# Designing an antibody Fv against a Lichtheimia translocase subunit

An aspartate stands out at this site: it sits in a loop, just past a leucine and a methionine, on an otherwise mostly helical surface. The target is a mitochondrial import inner membrane translocase subunit from Lichtheimia, and the binder is an antibody Fv. All structures and changes in binding described here come from computation, and none has been measured.

Target sequence: MADGEQGLPGGLGGVSTDPTTPKQTVDDYLKQYGGPNSALSKNCDPECSAAADEQKRQECYKTCIKAIAPLMDLPEPQF

Starting Fv: VH: EVQLVESGGGLVQPGGSLRLSCAASGFTFSSSVMTWVRQAPGKGLEWIGYISGRSGTTYYASWAKSRSTISRDTSKNTVYLQMGSLRAEDMAVYYCARAHLESIGTLDAWGQGTTVTVSS VL: AIRMTQSPSSFSASTGDRVTITCQASESVSAYLSWYQQKPGKAPKLLIYYTNKLASGVPSRFSGSGSGTDFTLTISSLQPEDFATYYCAQPRFFYGLSIVFGGGTKVEIK

Structure prediction before any mutation:
Amino acid sequence: MADGEQGLPGGLGGVSTDPTTPKQTVDDYLKQYGGPNSALSKNCDPECSAAADEQKRQECYKTCIKAIAPLMDLPEPQF
Amino acid sequence: EVQLVESGGGLVQPGGSLRLSCAASGFTFSSSVMTWVRQAPGKGLEWIGYISGRSGTTYYASWAKSRSTISRDTSKNTVYLQMGSLRAEDMAVYYCARAHLESIGTLDAWGQGTTVTVSS
Amino acid sequence: AIRMTQSPSSFSASTGDRVTITCQASESVSAYLSWYQQKPGKAPKLLIYYTNKLASGVPSRFSGSGSGTDFTLTISSLQPEDFATYYCAQPRFFYGLSIVFGGGTKVEIK
Repeated sequence: MADGEQGLPGGLGGVSTDPTTPKQTVDDYLKQYGGPNSALSKNCDPECSAAADEQKRQECYKTCIKAIAPLMDLPEPQF
Repeated sequence: EVQLVESGGGLVQPGGSLRLSCAASGFTFSSSVMTWVRQAPGKGLEWIGYISGRSGTTYYASWAKSRSTISRDTSKNTVYLQMGSLRAEDMAVYYCARAHLESIGTLDAWGQGTTVTVSS
Repeated sequence: AIRMTQSPSSFSASTGDRVTITCQASESVSAYLSWYQQKPGKAPKLLIYYTNKLASGVPSRFSGSGSGTDFTLTISSLQPEDFATYYCAQPRFFYGLSIVFGGGTKVEIK
């Protein structure tokens, strides 16, 4: 257990967990607010769906979604 | 028919301010992304900023951010531009425009503009 | 910051000519590029969006193409109403949200 340094005092066992707020994935966001006819996908897909690998695809979508979601009145992503 | 009508232009003094209005009709204003763009005499087009539909979220060009405010009033179908600390380079025709829903940054409807002249 | 360079800045042409206007980005950009037509004393009018899609009511003699750094607007047979200034524009999502316009290309009667 090497993760006890995250700002916790050295309490009992030194273990911290946060099971209550899982981060939203790009694919979760796209599943909820995207789709081939959605404004979100029409704005982000042309560049991001052609990314060279999954890591680059993820970063492309994170950047695009963060930039345009506020303009489209979509919820702020919790990536 | 989509119409955008700008008003509020005129002669202002250096260091002064302007408040422009853009009255919209012929489309669903409450969900539309609106923009302001200006054009100095004999020059090209220069983007100023966006305002989102229902939330009113704004984003500005870096040069405009410190002295500009874009706002909207959905009850009047109107978008506003306030700009302070005016200088000679702010002399321009100011346009409002509607952003294309499927390609943000593409401006598919434009008003005829309102002219701001900054006196010396 | 990205620059969009249009060439030529102006030129003369005759009715019936095939006209090609270029827009070059200082770095590789997305296909969100749009083209606008502006006549003297008038507001700009959207011609083409997303590189090659015609806006509503735009005649089929207008076309767009390109990718990466190089984009073109083509008028297949220039008409009298096509003498105007043309602007390209590129939104920027990956370096901060903005719109960058090209400097314009003026098409004049020869």

Numbering runs sequentially along each chain, with no antibody scheme. Binder residues are marked heavy or light, and unmarked residues belong to the target.

At the start, heavy CDR-H2 hydrogen-bonds to that aspartate, Asp73. Nearby Leu71 is surrounded by heavy Val33, Tyr50 and Ser52 and light Leu97. CDR-H3 meets Lys42 and Asn43, while light-chain aromatics cover Pro46, Thr63, Ala67 and Ile68.

## 1. Heavy Y50G and S55H, light F94L and L97I

These four swaps, compared with the starting design, produce looser predicted binding. No reliable pose emerges, so only the old contacts can guide us. Heavy Tyr50 and light Leu97 rest on Leu71, light Phe94 on Thr63, and heavy Ser55 hydrogen-bonds to Asp73. Trading a whole ring for glycine plausibly leaves a gap beside Leu71.

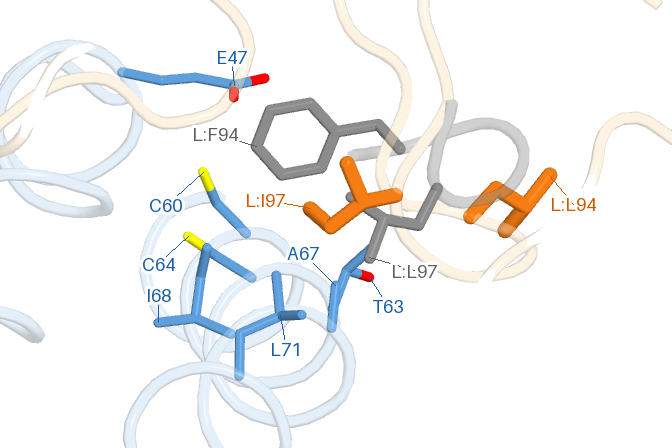
Light L97I and F94L near Thr63, Ala67 and Leu71, with old side chains gray, new ones orange and target residues blue. Dashes in these pictures mark polar contacts in a single prediction; the text follows the consensus of the predictions, so the two can differ.

## 2. Heavy L101K and I104T, light S30Y and L97F

For this set, the predicted call is far worse, and the model cannot place the binder with confidence. In the starting design, heavy Leu101 and Ile104 both make backbone hydrogen bonds to Asn43, and they pack on Ala39 and Met72 respectively. Lysine and threonine may suit those nonpolar contacts poorly. The light swaps also add bulk, at the edge near Glu47 and against Leu71.

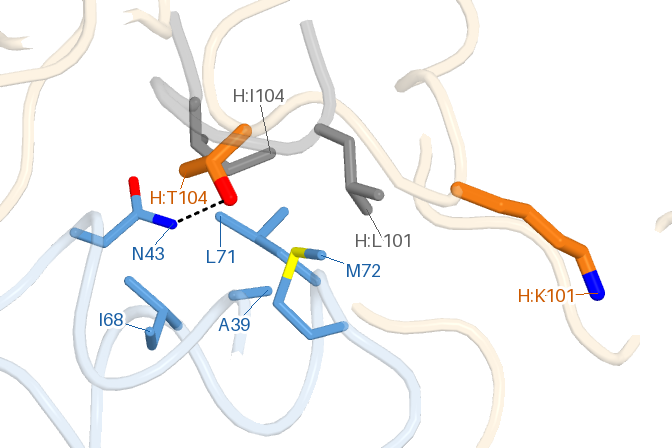
Heavy I104T and L101K with Ala39, Asn43 and Met72.

## 3. Heavy I104F, light F93L

Carrying these two swaps, the modelled complex appears less stable than the best design so far, and its pose is uncertain. Both positions stay hydrophobic, so shape is the likelier problem. A ring may not fit where heavy Ile104 meets Met72, and leucine offers Ala67 and Ile68 less surface than light Phe93 does.

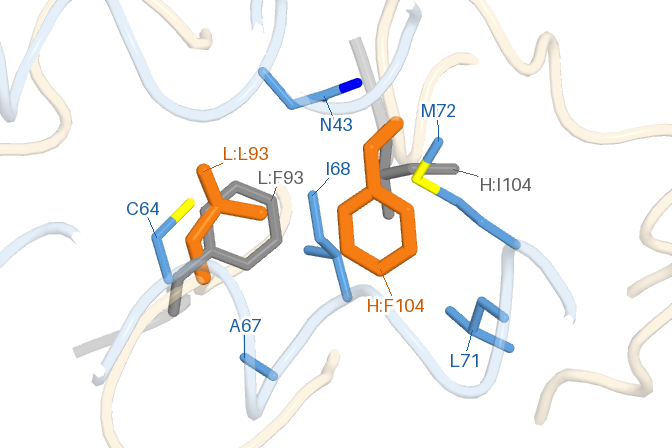
Heavy I104F and light F93L with Ala67, Ile68 and Met72.

## 4. Heavy S55Y, E102S and I104N, light Y32W

With these swaps, predicted binding deteriorates, and there is no dependable structure to inspect. Serine cannot reproduce the salt bridge from heavy Glu102 to Lys42. The other swaps alter the contacts of heavy Ser55 with Asp73, heavy Ile104 with Met72, and light Tyr32 with Asn43 and Pro46. Any of them could be responsible.

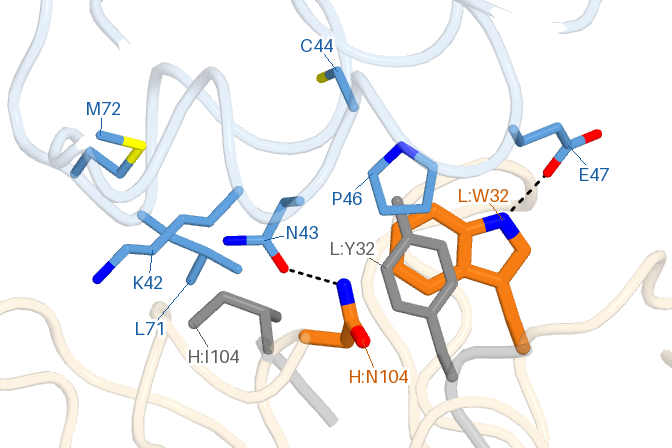
Light Y32W and heavy I104N with Asn43, Pro46 and Met72.

## 5. Heavy R54N and I104S, light F94T and L97M

This combination seems to diminish predicted affinity, again without a trustworthy pose. Heavy Arg54 hydrogen-bonds to Asp73 through its backbone, which asparagine could in principle also do, and methionine keeps light position 97 nonpolar. I would sooner suspect the small polar replacements for heavy Ile104 and light Phe94, which leave less to cover Met72 and Thr63.

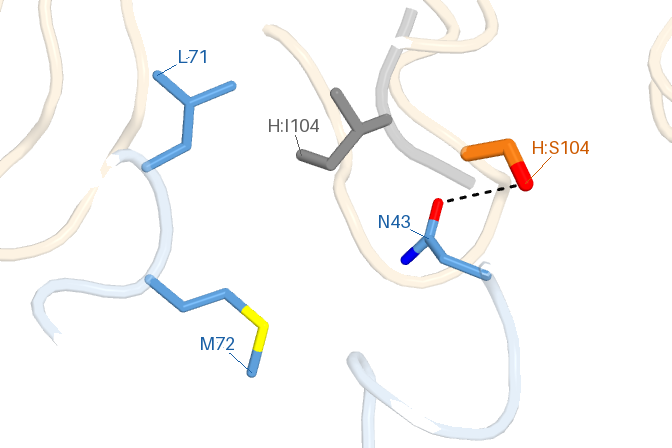
Heavy I104S beside Asn43, Leu71 and Met72.

## 6. Heavy I104L, light S30K

This pair, set against the best design so far, gives weaker predicted binding and no settled pose. Both swaps look mild: leucine is an isomer of isoleucine, and lysine might complement Glu47, which light Ser30 only grazes. Isoleucine's branching may matter at heavy position 104, but the contacts do not explain the result.

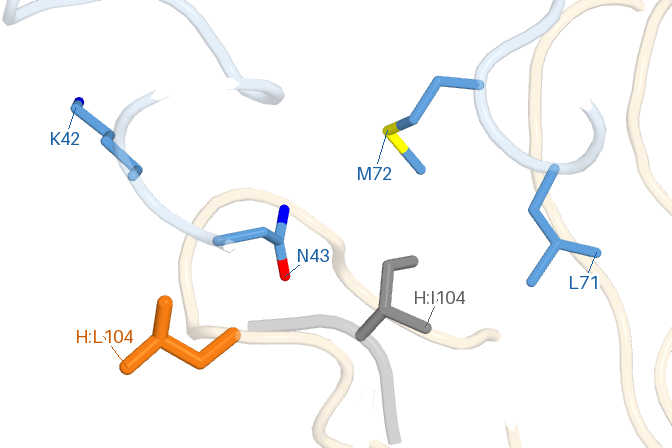
Heavy I104L, laid onto the earlier design's pose, near Asn43 and Met72.

## 7. Heavy S52W, light Y50V

The predicted call on these two is worse, with the binding geometry unresolved. Heavy Ser52 lies directly against Leu71, where tryptophan may simply be too large. Light Tyr50 packs on Pro46, and valine gives up the flat aromatic face that tends to suit a proline ring.

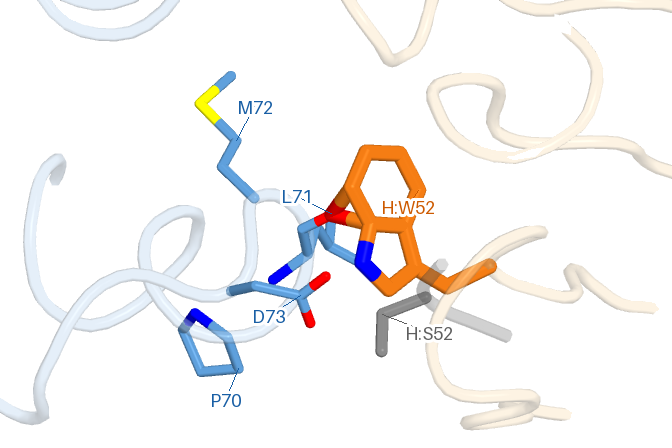
Heavy S52W with Pro70, Leu71 and Asp73.

## 8. Heavy I104N, light Y32W, Y50G and F93M

Carrying all four, the complex appears less stable in the prediction, which finds no convincing arrangement. Both light tyrosines that pack on Pro46 change at once, one growing and one losing its side chain. The residues facing Met72, Ala67 and Ile68 change too, so the loss may be spread across the site.

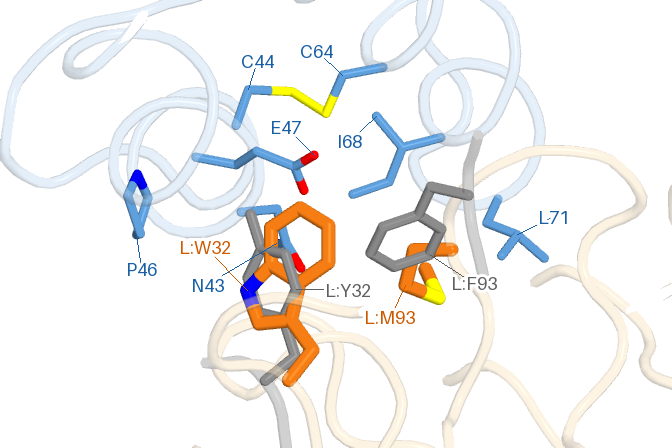
Light Y32W and F93M with Asn43, Pro46 and Ile68.

## 9. Heavy S52T, light Y50P, F93L and F94I

Here, relative to the best design so far, computed binding declines and the pose remains doubtful. Besides enlarging heavy Ser52 next to Leu71, this candidate removes the light-chain rings that cover Pro46, Thr63, Ala67 and Ile68. Smaller nonpolar side chains probably cover these helices less well. The starting design stays in place.

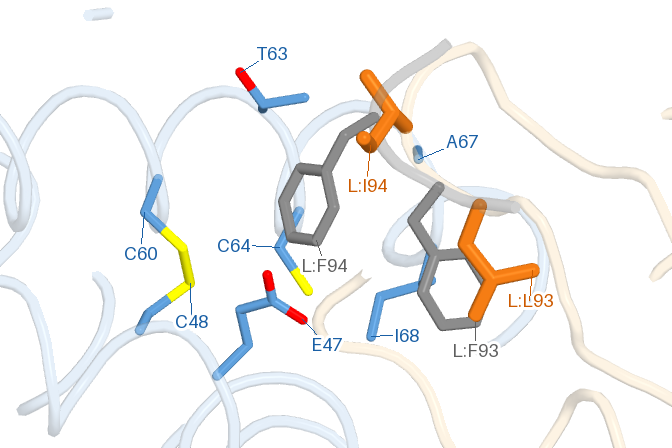
Light F93L and F94I, laid onto the earlier design's pose, near Thr63, Ala67 and Ile68.

## 10. Heavy E102D, light A31I

These two swaps seem to enhance predicted affinity. Heavy Asp102 keeps the packing and salt bridge with Lys42 on a shorter side chain. Light Ile31 packs on Pro46, where alanine made no consistent contact. Light Tyr32 and Tyr50 also gain hydrogen bonds to the backbone of Glu47 and Lys42, respectively.

The added nonpolar contact is an appealing explanation, though neither swap is tested alone. Both are carried forward.

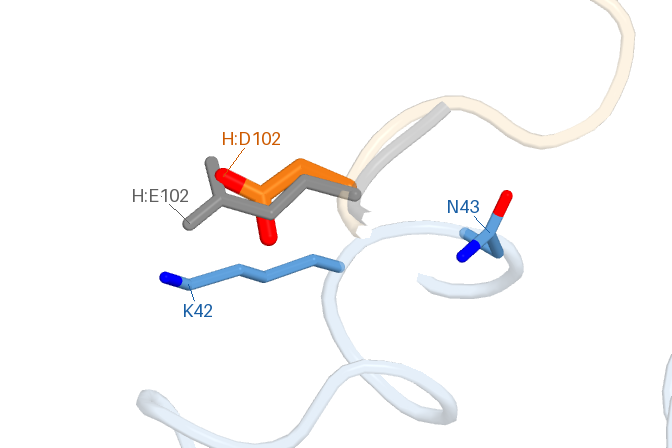
Heavy E102D beside Lys42 and Asn43.

## 11. Heavy G53L and R54S, light Y32Q and S98K

These four, compared with the best design so far, produce much tighter predicted binding. Heavy Gly53 only brushes the target, whereas heavy Leu53 packs on Met72 and Asp73 and forms a backbone-to-backbone hydrogen bond with Leu71. Heavy Ser54 keeps the backbone bond to Asp73 and adds one from its side chain, and heavy Ser52 now bonds to Asp73 too. With heavy Ser55, that surrounds the carboxylate with small hydroxyl donors, a good chemical match.

Light Gln32 hydrogen-bonds to Glu47, giving up the tyrosine's packing and its bonds to the target backbone. Light Lys98 makes no lasting contact. Elsewhere, heavy Tyr59 gains packing on Ala67 and heavy Ile104 on Ile68, while heavy Leu101 leaves Ala39, light Phe93 leaves Ile68 and light Leu97 leaves Leu71.

The reworked CDR-H2 is my best guess for the gain, but the swaps cannot be separated. All four are kept.

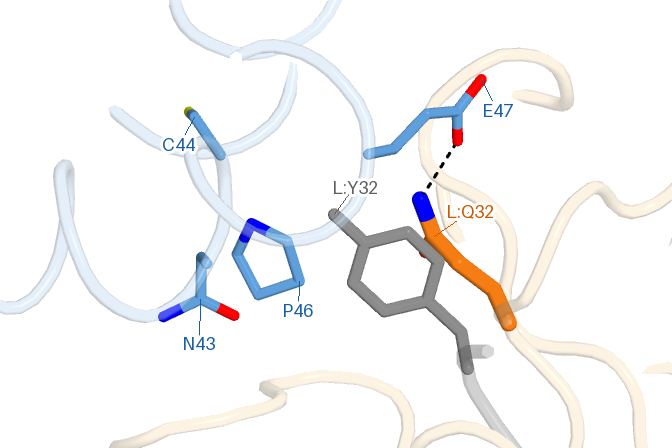
Light Y32Q with Asn43, Pro46 and Glu47.

## 12. Heavy S54Y, S55P and L101F, light F93S

For this group, the predicted call is worse. Heavy Tyr54 and Pro55 lose the serines' hydrogen bonds and only skim Asp73; proline has neither a hydroxyl nor a backbone NH to donate. Light Phe93, which in the best design so far lies across Glu47, Cys48, Cys60, Thr63 and Cys64, becomes a serine with no steady contact. Heavy Phe101 adds packing on Ser38, Ala39, Lys42 and Met72, apparently too little to compensate.

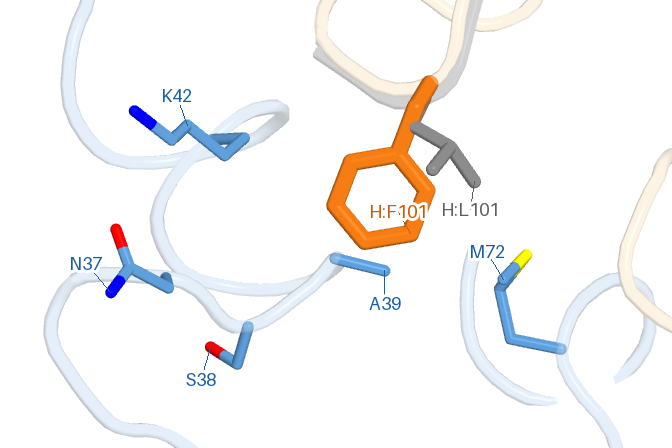
Heavy L101F with Ser38, Ala39, Lys42 and Met72.

## 13. Heavy L101P, light I99L

Carrying this pair, the modelled complex appears less stable than the best design so far. Heavy Pro101 keeps the backbone bond to Asn43, and light position 99 has no regular target contact either way. The changes show up elsewhere: heavy Ser52 loses its bond to Asp73, light Tyr50 loses one to Asn43, and light Gln32 switches from Glu47 to Asn43 as light Ser30 picks up Glu47. An indirect shift in loop shape is possible, but the contacts give no clear cause.

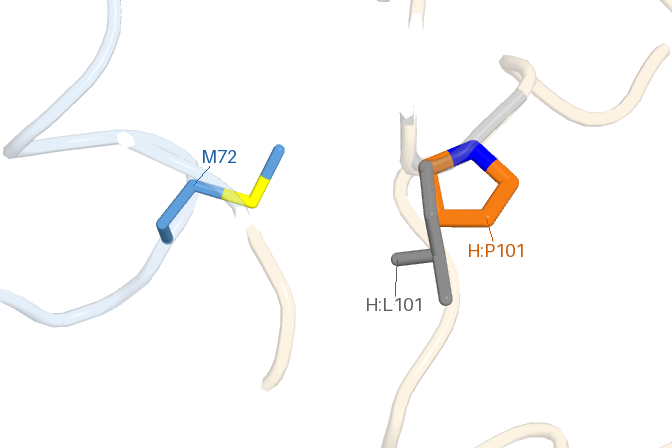
Heavy L101P near Met72.

## 14. Heavy S52T and S55D

With these two CDR-H2 swaps, predicted binding deteriorates sharply. Both serines hydrogen-bond to Asp73, and neither replacement does. Heavy Thr52 only grazes Pro70 and Leu71, and heavy Asp55 drifts out of contact. Heavy Leu53 also loses its hold on Leu71, Met72 and Asp73.

Aspartate probably repels Asp73, and threonine's extra methyl may crowd the loop. Either way, the result suggests that these CDR-H2 contacts depend on one another.

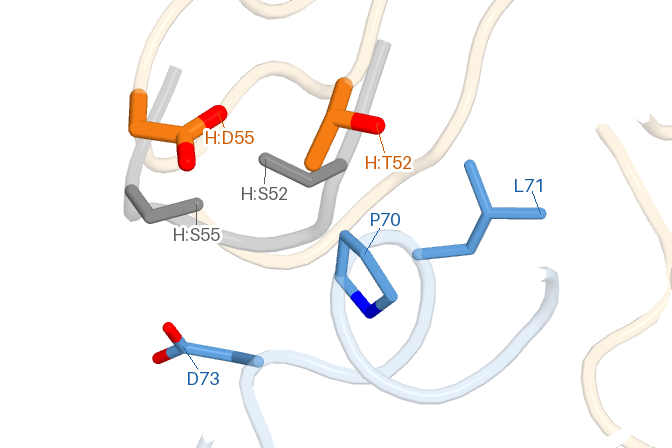
Heavy S52T and S55D with Pro70, Leu71 and Asp73.

## 15. Heavy D102E, light F93Y

This pair seems to reduce predicted affinity. Restoring heavy Glu102 leaves the packing on Lys42 in place, but light Tyr93 loses steady contact with the patch that phenylalanine covers. Heavy Thr57 and Tyr59 also let go of Pro70 and Ala67. The added hydroxyl may be awkward on that largely nonpolar patch, although the heavy swap could contribute.

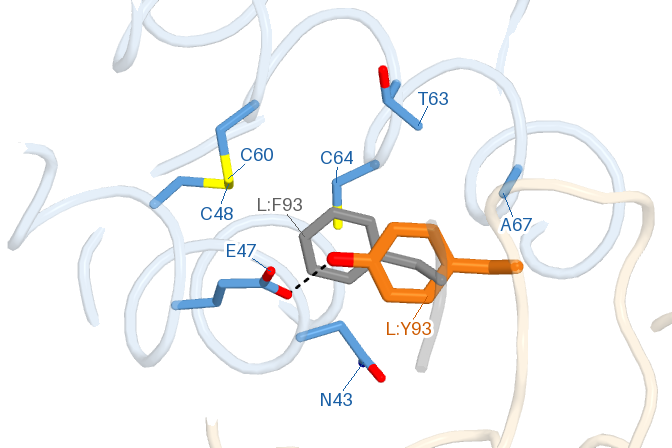
Light F93Y with Glu47, Cys48, Cys60, Thr63 and Cys64.

## 16. Heavy Y59R, light F93Y

These swaps, compared with the best design so far, give looser predicted binding. Heavy Arg59 keeps the bond to the Ala67 backbone and the contact with Leu71, but lacks the tyrosine's packing on Ala67 and Pro70. Light Tyr93 reaches only Thr63 and Cys64. Light Arg92 loses its salt bridge to Glu47, and light Phe94 leaves Cys60. Tyrosine at light position 93 again covers less than phenylalanine, now with a different partner swap.

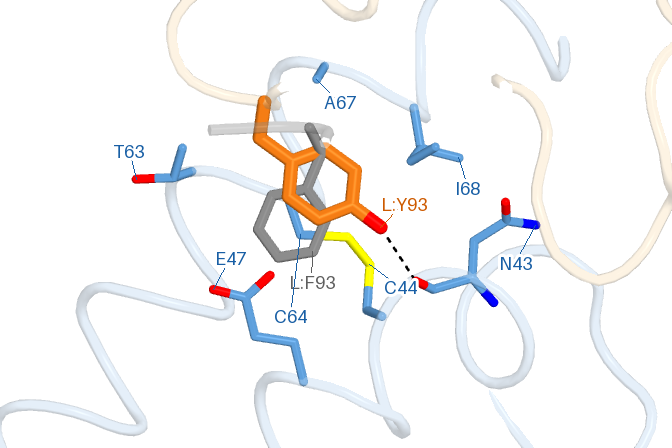
Light F93Y with Glu47, Thr63 and Cys64.

## 17. Heavy L53T, L101P and S103D, light F93L

The predicted call for these four is far worse. Heavy Thr53 keeps its contacts with Leu71 and Met72 and even hydrogen-bonds to Asp73. Heavy Pro101 still bonds to Asn43, which heavy Asp103, like the serine, hardly reaches. The clearer change is that light Leu93 abandons the cysteine patch for Ile68, while heavy Thr57 and Tyr59 lose Pro70 and Ala67. That suggests a poorer fit along the helix, though no single swap can be blamed.

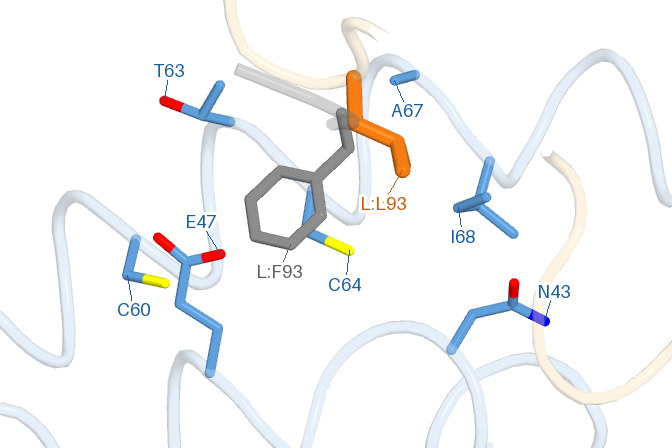
Light F93L with Cys60, Thr63, Cys64 and Ile68.

## What the predictions favor for this target

The best design overall is candidate 11, which carries heavy G53L, R54S and E102D with light A31I, Y32Q and S98K. It is predicted to bind far better than the start, and its interface is modelled with confidence.

Final Fv: VH: EVQLVESGGGLVQPGGSLRLSCAASGFTFSSSVMTWVRQAPGKGLEWIGYISLSSGTTYYASWAKSRSTISRDTSKNTVYLQMGSLRAEDMAVYYCARAHLDSIGTLDAWGQGTTVTVSS VL: AIRMTQSPSSFSASTGDRVTITCQASESVSIQLSWYQQKPGKAPKLLIYYTNKLASGVPSRFSGSGSGTDFTLTISSLQPEDFATYYCAQPRFFYGLKIVFGGGTKVEIK

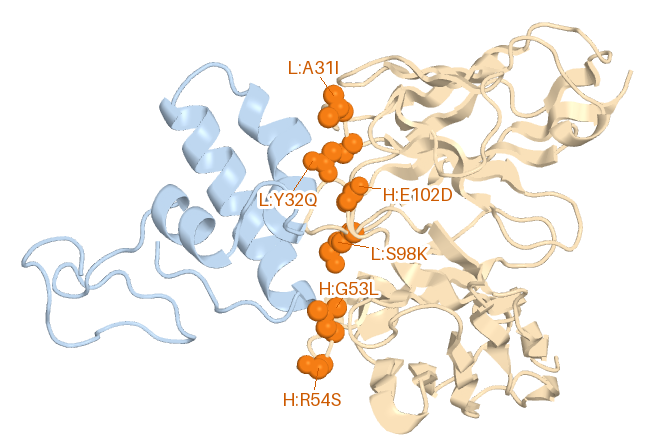
The whole final complex, with the target pale blue, the binder pale orange and side chains that differ from the start as orange spheres.

Every candidate changes several residues, so the preferences at individual positions are inferences. Around Asp73, the predictions favor serines at heavy positions 52, 54 and 55, with heavy Leu53 against Met72. They also favor aromatic or nonpolar cover for Leu71, Pro70 and Ala67, supplied by heavy Val33, Tyr50 and Tyr59 and light Leu97.

In CDR-H3, heavy Leu101 and Ile104 hold Asn43 through their backbones, and the isoleucine also packs on Ile68 and Met72. Heavy Asp102 lies against Lys42, although the salt bridge is absent from the final model.

On the light chain, the favored arrangement puts Phe93 and Phe94 on the patch around the target's Cys60 and Thr63. Light Ile31 and Tyr50 cover Pro46, and light Gln32 and Arg92 give Glu47 polar and positively charged partners.

The predictions argue against putting negative charge, proline or bulk in place of the CDR-H2 serines, and against stripping rings from the helical face. Be wary of even conservative swaps at heavy Ile104 and light Phe93, since every candidate that changes either is predicted to bind less well.